# Fitting a minibinder to a bacterial four-helix bundle

The starting design is an 80-residue minibinder that lays its third helix across the target, a bacterial four-helix bundle protein.

Target sequence: MATIRRLEDLEAWQEAKKLCKGIYEITKTFPKSEKYNIVKHLRESGRGVMGNIGEGFGRYFYRESMRFYDIAQGCLREVKSDIHLSYDVGYISKEMFSRFIKQIEKVDSKINGLICNTKIQMNNNKK

Starting binder sequence: MAFLTEKDRKKFVKFLERQGVSEEEIPIFKDLYELLILGNPGSVPKGLSRADVRRFMRYFIEFLEELDEEEDDEDDEDEQ

Co-folded model of the target and the binder:
């Protein structure tokens, strides 16, 4: 149970990592004036998605995991807001905006699946 | 622009050493970088605990924060 045997067990984290990697890559193209503004906030929020999924992973009590996954979804909402802003001010193309929105939706879907699986484990193991 | 490559793996290992990660754990976290970051599927260690993976993920986040600081320095020293 506490053992990892397949990559599918880590899908939500891996999708969050892909999103965060893309955030780092695209923010290198932003104006330097945004370094401590949009770039900083977007990178912090992206790390927050990945970090909170990771903090929920491996917890003994399933309800602790659930709290972290909820926080990760909040961070994901902040990423979405920053991506919208970045598009609105002209820092990313329409194609990049669409790509990031799809990635965000995919990460959200994987977190929801993780939450669902955790609830099943809680019911089966009474933790 | 390529990010989180094999070059960054070497930086990650050095980061782990600076954090005082034990010599027994460093190979495990190096293998997890191969698996989870580089996507090399032949690297899943048997018996890996969820707690170990969580510790890896926490170190990886801290490592990304360090890379942000290095990017600031590279803006001043971008000669290579």
């Amino acid at each position: 149970m506490a053992t990892i045997r397949r990559l599918e067990d880590l899908e939500a984290w891996q999708e969050a990592k892909k999103l965060c990697k893309g955030i780092y890559e695209i923010t290198k193209t932003f104006p330097k004036s945004e370094k401590y503004n949009i770039v900083k906030h977007l990178r912090e929020s992206g790390r927050g998605v990945m970090g909170n999924i990771g903090e929920g992973f491996g917890r003994y009590f399933y309800r602790e995991s659930m709290r972290f996954y909820d926080i990760a979804q909040g961070c994901l909402r902040e990423v979405k807001s920053d991506i919208h802003l970045s598009y609105d001010v002209g820092y990313i193309s329409k194609e990049m905006f669409s790509r990031f929105i799809k990635q965000i939706e995919k990460v959200d879907s994987k977190i929801n699946g993780l939450i669902c699986n955790t609830k099943i484990q809680m019911n089966n193991n009474k933790k | 622009m390529a990010f989180l490559t094999e070059k960054d793996r070497k930086k990650f290992v050095k980061f782990l050493e600076r954090q005082g990660v034990s010599e027994e754990e460093i190979p495990i976290f190096k293998d997890l970088y191969e698996l989870l970051i580089l996507g090399n599927p032949g690297s899943v260690p048997k018996g890996l605990s969820r707690a170990d993976v969580r510790r890896f993920m926490r170190y990886f986040i801290e490592f990304l924060e360090e890379l942000d600081e290095e990017e600031d320095d590279e803006d001043d020293e971008d000669e290579q």

A structure prediction model generated all the structures and binding outcomes here, and none was measured.

Along that third helix, binder Val53, Met57, Phe60 and Ile61 cover a hydrophobic patch formed by target Phe57, Trp13 and Met50. Further on, the binder's acidic residues meet target Arg47, Arg43, Lys28 and Lys35. Leu36 and Ile37, in the binder's second helix, sit near target Gln14 and Lys17, while binder Phe3 rests on target Lys21 and Tyr24. Each round makes a few swaps in the best design so far and is judged against it.

## Round 1

Problem: Give a verdict on Phe56Lys with Leu64Ser: is predicted binding tighter, looser, or the same?

Solution: Much looser, so both swaps are dropped. Binder Leu64 originally lies against target Arg47, and binder Phe56 grazes target Trp13. The variant has no reliable pose. Trading these hydrophobic groups for polar ones may weaken the interface or the binder's own fold.

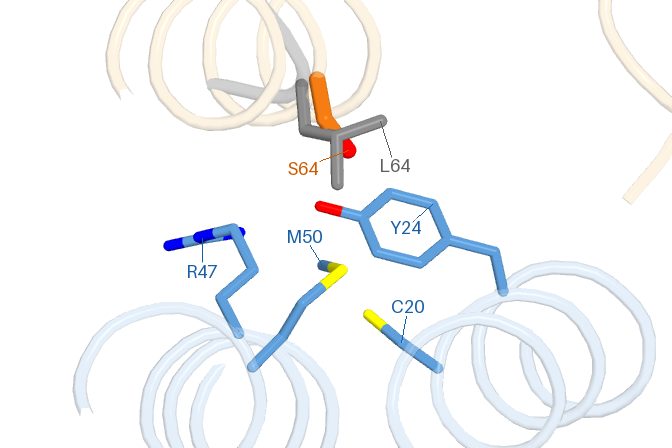
Leu64Ser overlaid on the earlier pose near target Tyr24, Arg47 and Met50, with the old side chain gray, the new one orange and target residues blue. Dashes in these pictures mark polar contacts in a single prediction; the description keeps to bonds found in a majority of the models.

## Round 2

Problem: Does Met1Phe with Phe3Met sacrifice predicted binding strength?

Solution: No, strength is about preserved, and the starting design stays. Binder Met3 loses the hold that Phe3 has on target Lys21, Tyr24 and Glu25, but the new Phe1 settles against target Cys20, Lys21 and Tyr24. One ring seems to stand in for the other.

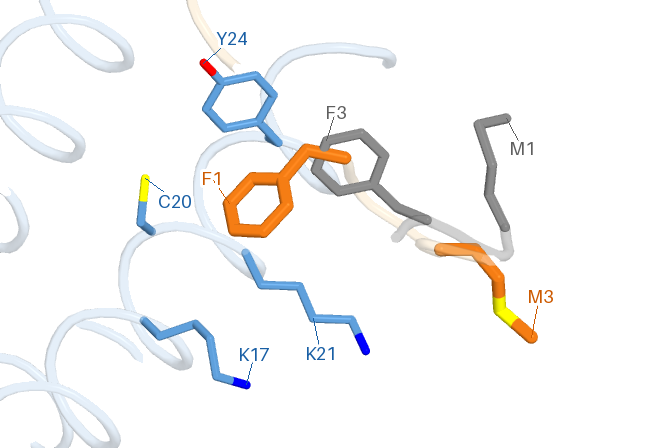
Met1Phe and Phe3Met near target Cys20, Lys21 and Tyr24, with the old binder overlaid on the new pose.

## Round 3

Problem: Say we engineer in Phe3Glu, Ile37Val and Leu48Ala. Gain, loss, or no real change in predicted binding?

Solution: A large loss, and nothing is kept. Binder Glu3 leaves the surface around target Tyr24, the shorter Val37 stops reaching target Trp13, and Ala48 lacks Leu48's backbone hydrogen bond with target Ile4. Any of these could contribute, and this time no other ring replaces Phe3.

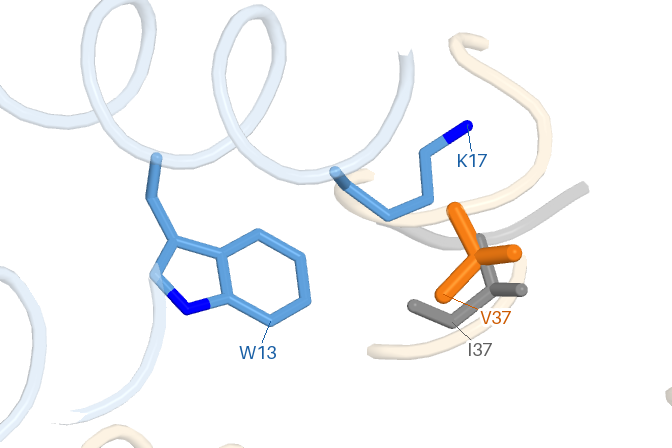
Ile37Val beside target Trp13 and Lys17.

## Round 4

Problem: A basic question: what do Arg50Ile, Arg58Tyr and Leu64Trp do to predicted affinity?

Solution: They leave it about the same and are not kept. Binder Ile50 retains Arg50's backbone bond with target Ala2 and its contact with target Phe57. Binder Tyr58 gives up a salt bridge to target Glu55, while Trp64 spreads beyond target Arg47 to Cys20, Lys21 and Met50. Gains and losses may cancel, but position 64 evidently has room for a large ring.

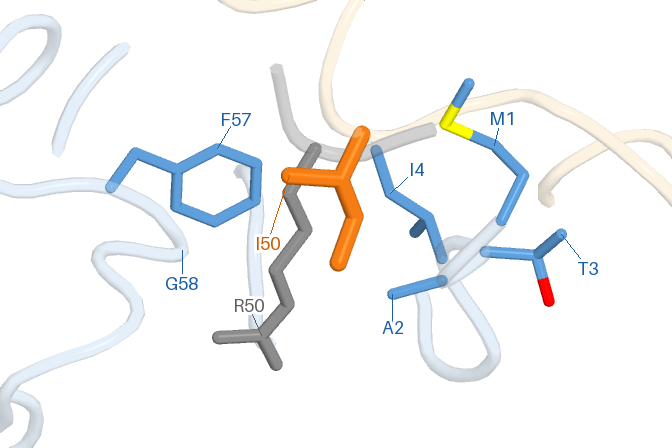
Arg50Ile among target Ala2, Thr3, Ile4, Phe57 and Gly58.

## Round 5

Problem: What is the verdict on Leu36Phe, Ile61Met and Asp68Glu: tighter, looser, or the same in the model?

Solution: Far looser, and the set is discarded. Before the swaps, binder Leu36 touches target Leu10 and Gln14, Ile61 covers target Met50 and Gly51, and Asp68 links target Tyr24, Arg43 and Arg47. Afterward the model cannot place the binder with confidence. Glutamate keeps the charge, but its extra carbon might misalign that network.

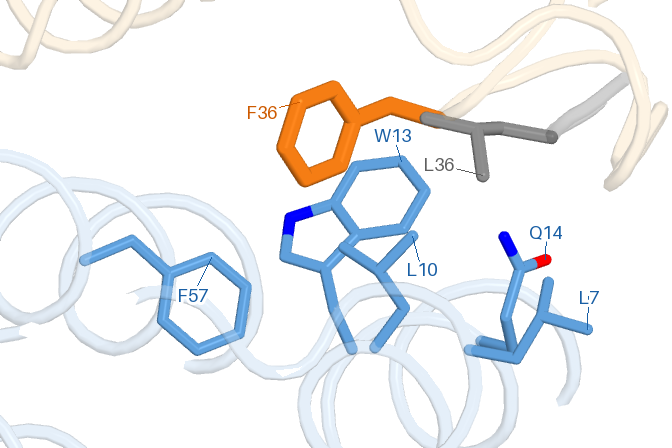
Leu36Phe near target Leu10, Trp13 and Gln14.

## Round 6

Problem: Do Ile37Val, Arg50Gln and Glu71Arg sacrifice computed binding strength?

Solution: No, it is roughly preserved, and the best design so far stands. Binder Val37 still touches target Trp13 here, and Gln50 keeps the backbone bond with target Ala2 while adding a hydrogen bond to target Thr3. Binder Arg71 replaces salt bridges to target Lys28 and Arg43 with a like charge near Arg43. That this passes suggests those bridges are dispensable, or offset elsewhere.

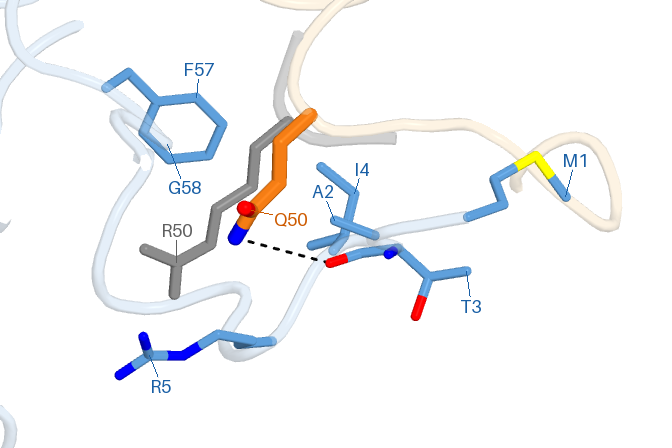
Arg50Gln beside target Ala2, Thr3, Ile4 and Phe57.

## Round 7

Problem: Suppose we build in Met57Tyr and Asp68Trp. Does the model expect a gain, a loss, or no real change?

Solution: A large loss, so neither is kept. No dependable pose emerges. Binder Met57 originally lies on target Trp13, where a rigid tyrosine may not fit. Tryptophan at 68 cannot reproduce the aspartate's salt bridges to target Arg43 and Arg47. Either could be responsible.

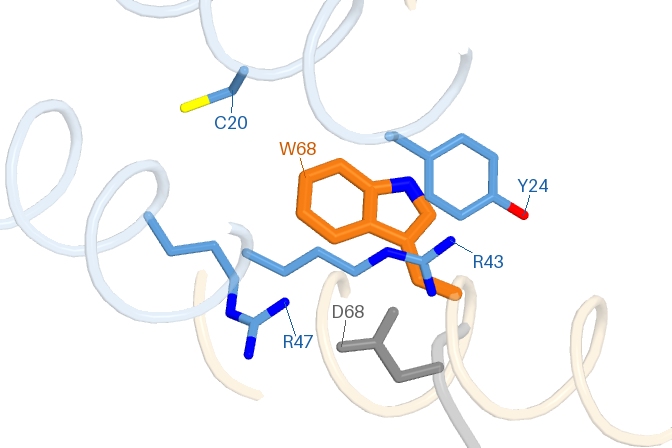
Asp68Trp among target Tyr24, Arg43 and Arg47.

## Round 8

Problem: What do Leu48Phe and Glu65Gly do to predicted affinity for the target?

Solution: They raise it, and this becomes the best design so far. The local contacts do not explain why: binder Phe48 loses the backbone bond with target Ile4, and Gly65 loses the salt bridge to target Arg47. Elsewhere, binder Gly39 gains a backbone hydrogen bond to target Lys17, and binder Val44 reaches target Phe57. The loop between the binder's second and third helices may be settling into a better position.

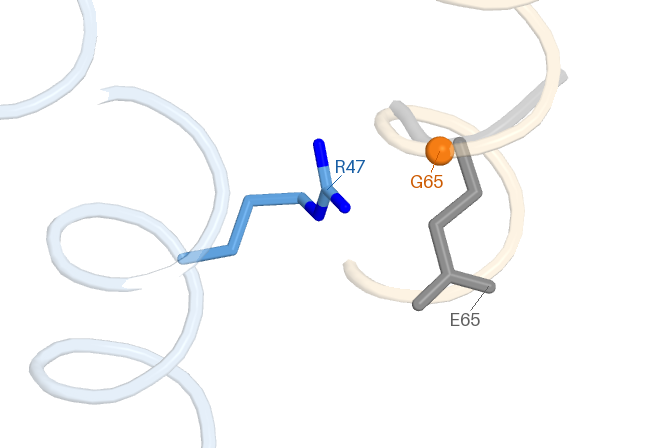
Glu65Gly beside target Arg47.

## Round 9

Problem: Give a verdict on Phe3Tyr, Asn40Thr and Ser43His: tighter, looser, or the same predicted binding?

Solution: Much looser, and all are dropped. Binder Tyr3 keeps target Tyr24 but lets go of Lys21 and Glu25. Binder Thr40 lacks Asn40's hydrogen bond to target Lys17, and His43 loses a faint touch on target Leu10. Backbone bonds from binder Ile37 and Gly39 to Lys17 vanish too, so both the N-terminus and the loop appear to loosen.

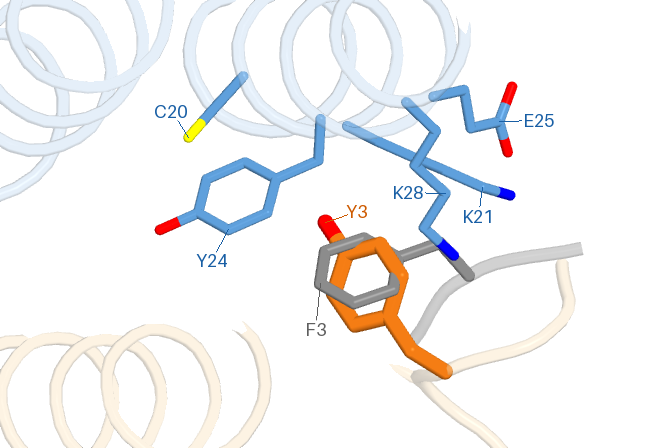
Phe3Tyr near target Lys21, Tyr24 and Glu25.

## Round 10

Problem: Does Gly42Pro with Asp72Phe sacrifice modelled binding strength?

Solution: No, strength is about preserved, and the round 8 design stays. Binder Phe72 exchanges a salt bridge to target Lys35 for broader contact with Lys35, Tyr36 and Val39. Binder Pro42, which has no amide hydrogen to donate, loses Gly42's backbone bond with target Leu10, and nearby bonds to target Lys17 go too. A gain at one site could be masking a loss at the other.

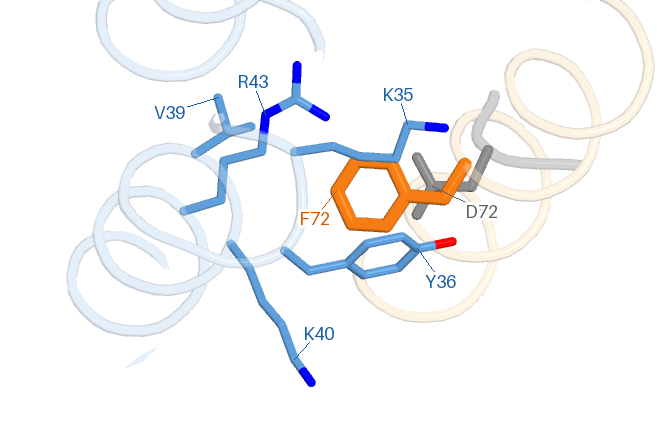
Asp72Phe beside target Lys35, Tyr36 and Val39.

## Round 11

Problem: Say we introduce Met1Ser and Phe3Glu. Gain, loss, or no real change in computed binding?

Solution: A large loss, and the pair is discarded. Neither new residue holds the target, and the binder shifts. Binder Met1 has little contact to lose, so the likelier cause is removing Phe3 from target Lys21 and Tyr24. Glutamate cannot cover that surface as a ring does, and target Glu25 may repel it.

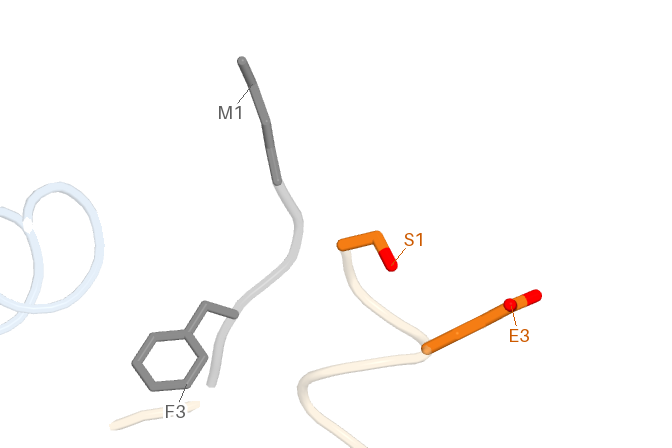
Phe3Glu and Met1Ser, with the old binder overlaid on the new pose and no target residue near enough to draw.

## Round 12

Problem: Back to basics: what do Arg50Trp, Leu64Ala and Asp68Gln do to predicted affinity?

Solution: They reduce it sharply and are dropped. The model finds no trustworthy pose. In the best design so far, binder Arg50 pairs with target Asp9, Leu64 leans on target Arg47, and Asp68 pairs with target Arg43 and Arg47. These swaps remove both charges and most of the leucine's bulk, so the blame cannot be divided.

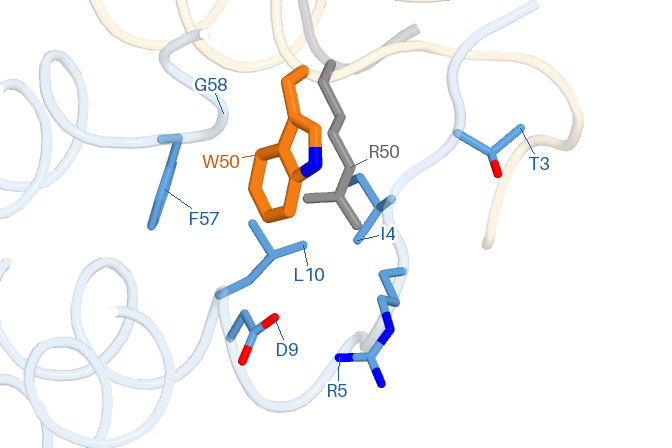
Arg50Trp near target Ile4, Asp9 and Phe57.

## Round 13

Problem: Your verdict on Arg50Tyr with Phe60Trp: is binding predicted to be tighter, looser, or the same?

Solution: Far looser, so neither is kept. Binder Tyr50 touches target Ile4, Phe57 and Gly58 but forfeits the salt bridge to target Asp9. Binder Trp60 stays on target Trp13 and loses Met50. Since uncharged residues passed at position 50 in rounds 4 and 6, albeit in the starting design, poor fit of the larger rings may matter more than charge.

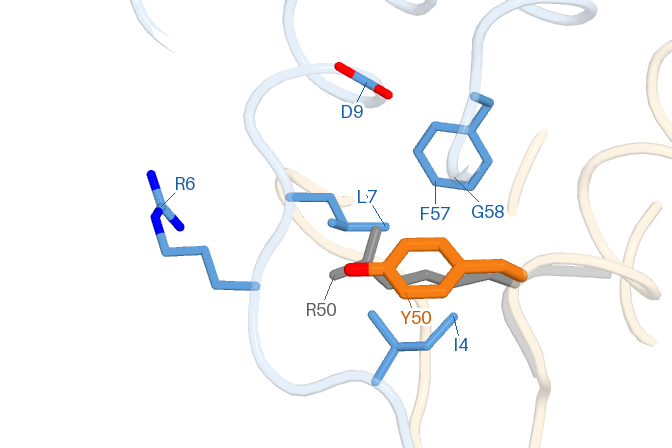
Arg50Tyr among target Ile4, Asp9, Phe57 and Gly58.

## Round 14

Problem: Do Ile37Val, Arg58Lys and Leu64Ala sacrifice predicted binding strength?

Solution: Yes, a great deal, and the set is dropped. Binder Val37 slips off target Trp13, Lys58 fails to keep the salt bridge to target Glu55, and Ala64 only brushes target Arg47. Round 4 tolerated losing that bridge, so suspicion falls more on the trimmed hydrophobic side chains.

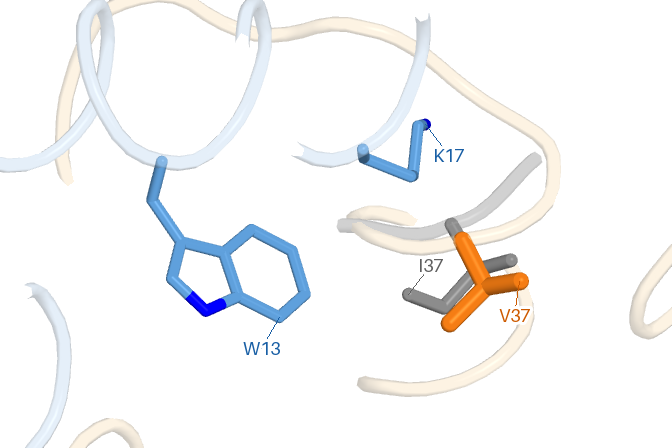
Ile37Val near target Trp13 and Lys17.

## Round 15

Problem: Say we engineer in Ala2Ile, Leu4Ile and Ile37Val. Is a gain, a loss, or no real change predicted?

Solution: A large loss, and none is kept. Binder Ile2 finds no steady partner, Ile4 loses Leu4's contact with target Lys21, and Val37 leaves target Trp13 and scarcely meets Lys17. The pose shifts, and neighboring backbone bonds to Lys17 break. Valine at 37 passed only in round 6, where it still reached Trp13, which hints that this reach matters.

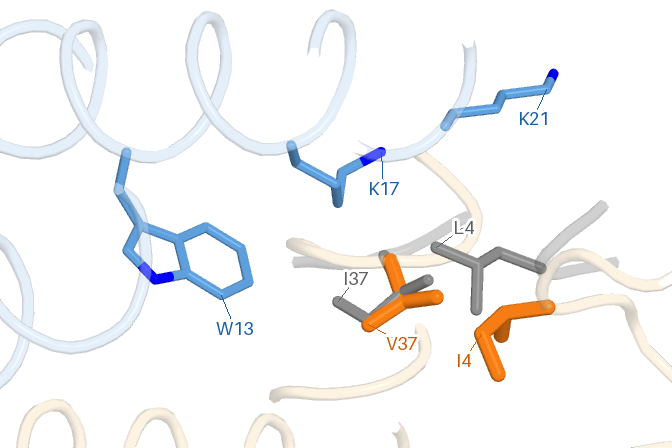
Ile37Val and Leu4Ile near target Trp13, Lys17 and Lys21.

## Round 16

Problem: Put simply, what do Met57Ile, Ile61Val and Asp72Phe do to predicted affinity?

Solution: They raise it, and all enter the best design so far. Binder Ile57 keeps target Trp13 and Gly54 and adds Phe57. Binder Val61 stays on target Met50, trading Gly51 for Arg47. Binder Phe72 gives up its salt bridge but covers target Lys35, Tyr36, Val39 and Lys40, whose lysine stems also offer hydrophobic surface. Better packing is a plausible cause, though no swap is isolated.

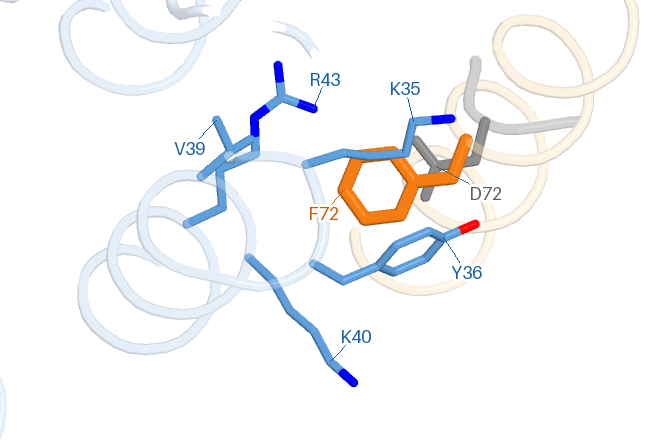
Asp72Phe among target Lys35, Tyr36, Val39 and Lys40.

## Round 17

Problem: Give a verdict on Ala2Phe, Leu4Tyr and Phe48Ala: tighter, looser, or the same in the model?

Solution: Looser, so the round 16 design stays. Binder Phe2 and Tyr4 both gain contact with target Lys21, but the pose shifts, Phe3 leaves target Tyr24, and backbone bonds to target Lys17 break. Binder Phe48 has no steady target contact to lose, so any cost of shrinking it is probably indirect, perhaps through support of the loop.

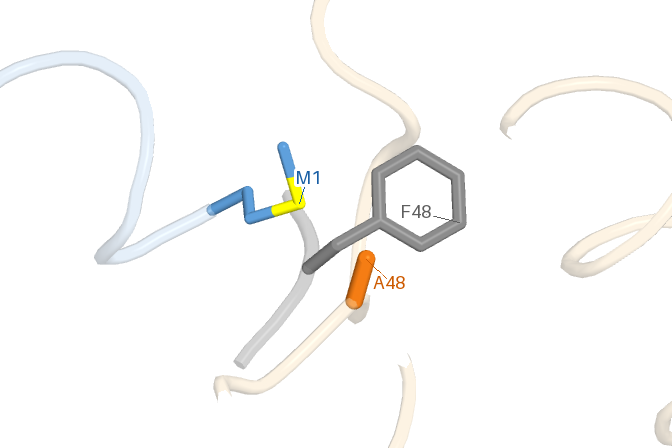
Phe48Ala near target Met1.

## Round 18

Problem: Do Ala2Phe, Val44Pro and Ser49Thr sacrifice computed binding strength?

Solution: Yes, strength is sacrificed, and they are dropped. Binder Phe2 gains target Tyr24 and Lys28, and Thr49 gains target Met1, while Pro44 loses a light touch on target Asp9 and Leu10. Binder Gly39 and Asn40 also release target Lys17, and Pro41 releases target Gln14. The new proline may bend the loop out of register, outweighing the added contacts.

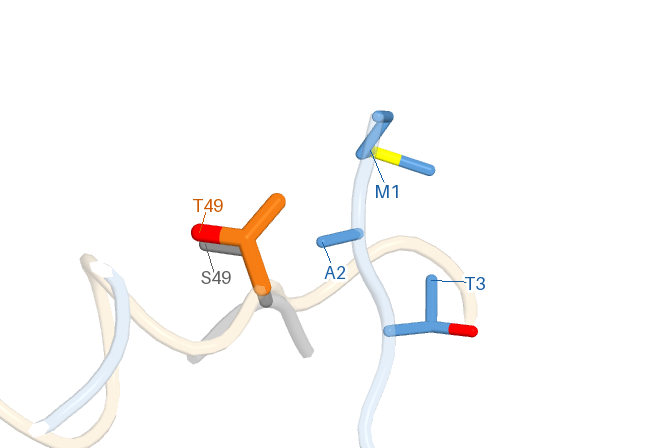
Ser49Thr near target Met1, Ala2 and Thr3.

## Round 19

Problem: Suppose we make Phe60His, Gly65Phe and Asp76Asn. Gain, loss, or no real change in predicted binding?

Solution: A large loss, and nothing is kept. The binder cannot be placed reliably. Histidine is a polar substitute for binder Phe60 on target Trp13 and Met50, a ring at 65 may crowd target Arg47, and Asn76 lacks the charge that pairs Asp76 with target Lys35. Each is a possible cause.

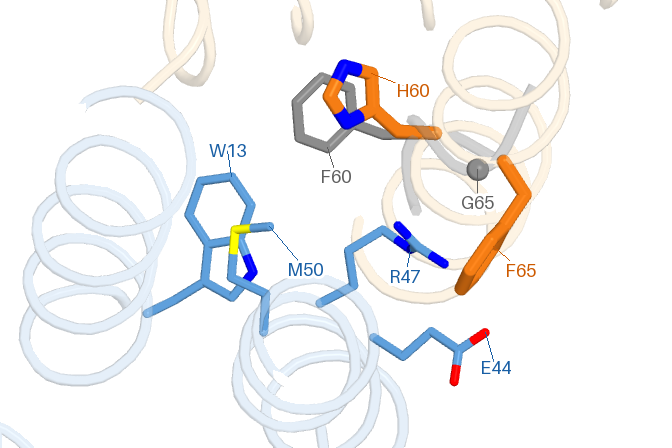
Gly65Phe and Phe60His overlaid on the earlier pose near target Trp13, Arg47 and Met50.

## The final design

The round 16 design is the best overall, carrying Leu48Phe, Met57Ile, Ile61Val, Glu65Gly and Asp72Phe. Its predicted binding is far better than the start's, and its interface is modelled with confidence.

Final binder sequence: MAFLTEKDRKKFVKFLERQGVSEEEIPIFKDLYELLILGNPGSVPKGFSRADVRRFIRYFVEFLGELDEEEFDEDDEDEQ

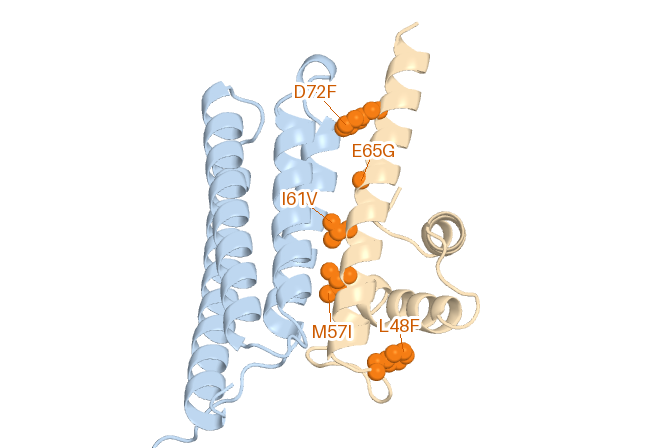
The final complex, with the target pale blue, the binder pale orange and side chains that differ from the start as orange spheres.

## What this target wants from a binder

Because swaps came in groups, these preferences are inferred. The predictions favor a hydrophobic helix face over target Trp13, Met50 and Phe57, here binder Val53, Ile57, Phe60 and Val61. They also favor a large hydrophobic residue at binder position 64, against target Arg47, and phenylalanine at 72, over target Lys35 to Lys40.

Among the charges, binder Asp68 looks most worth keeping, set between target Tyr24, Arg43 and Arg47, since every variant replacing it lost its pose. The original salt bridges from binder positions 58, 65, 71 and 72 appear negotiable.

Away from that helix, the predictions favor a phenylalanine near the binder's N-terminus on target Lys21 and Tyr24, and Ile37 reaching target Trp13. They favor a binder loop, residues 39 to 42, that hydrogen-bonds to target Lys17, Gln14 and Leu10, along with Phe48 and Gly65, whose roles seem indirect.

The modelled outcomes argue against glutamate at binder position 3, small residues at 64, bulky rings at 50, replacing Phe60, and new prolines in the loop. Extra contacts at the edges are not predicted to pay when they come with the loss of these central ones.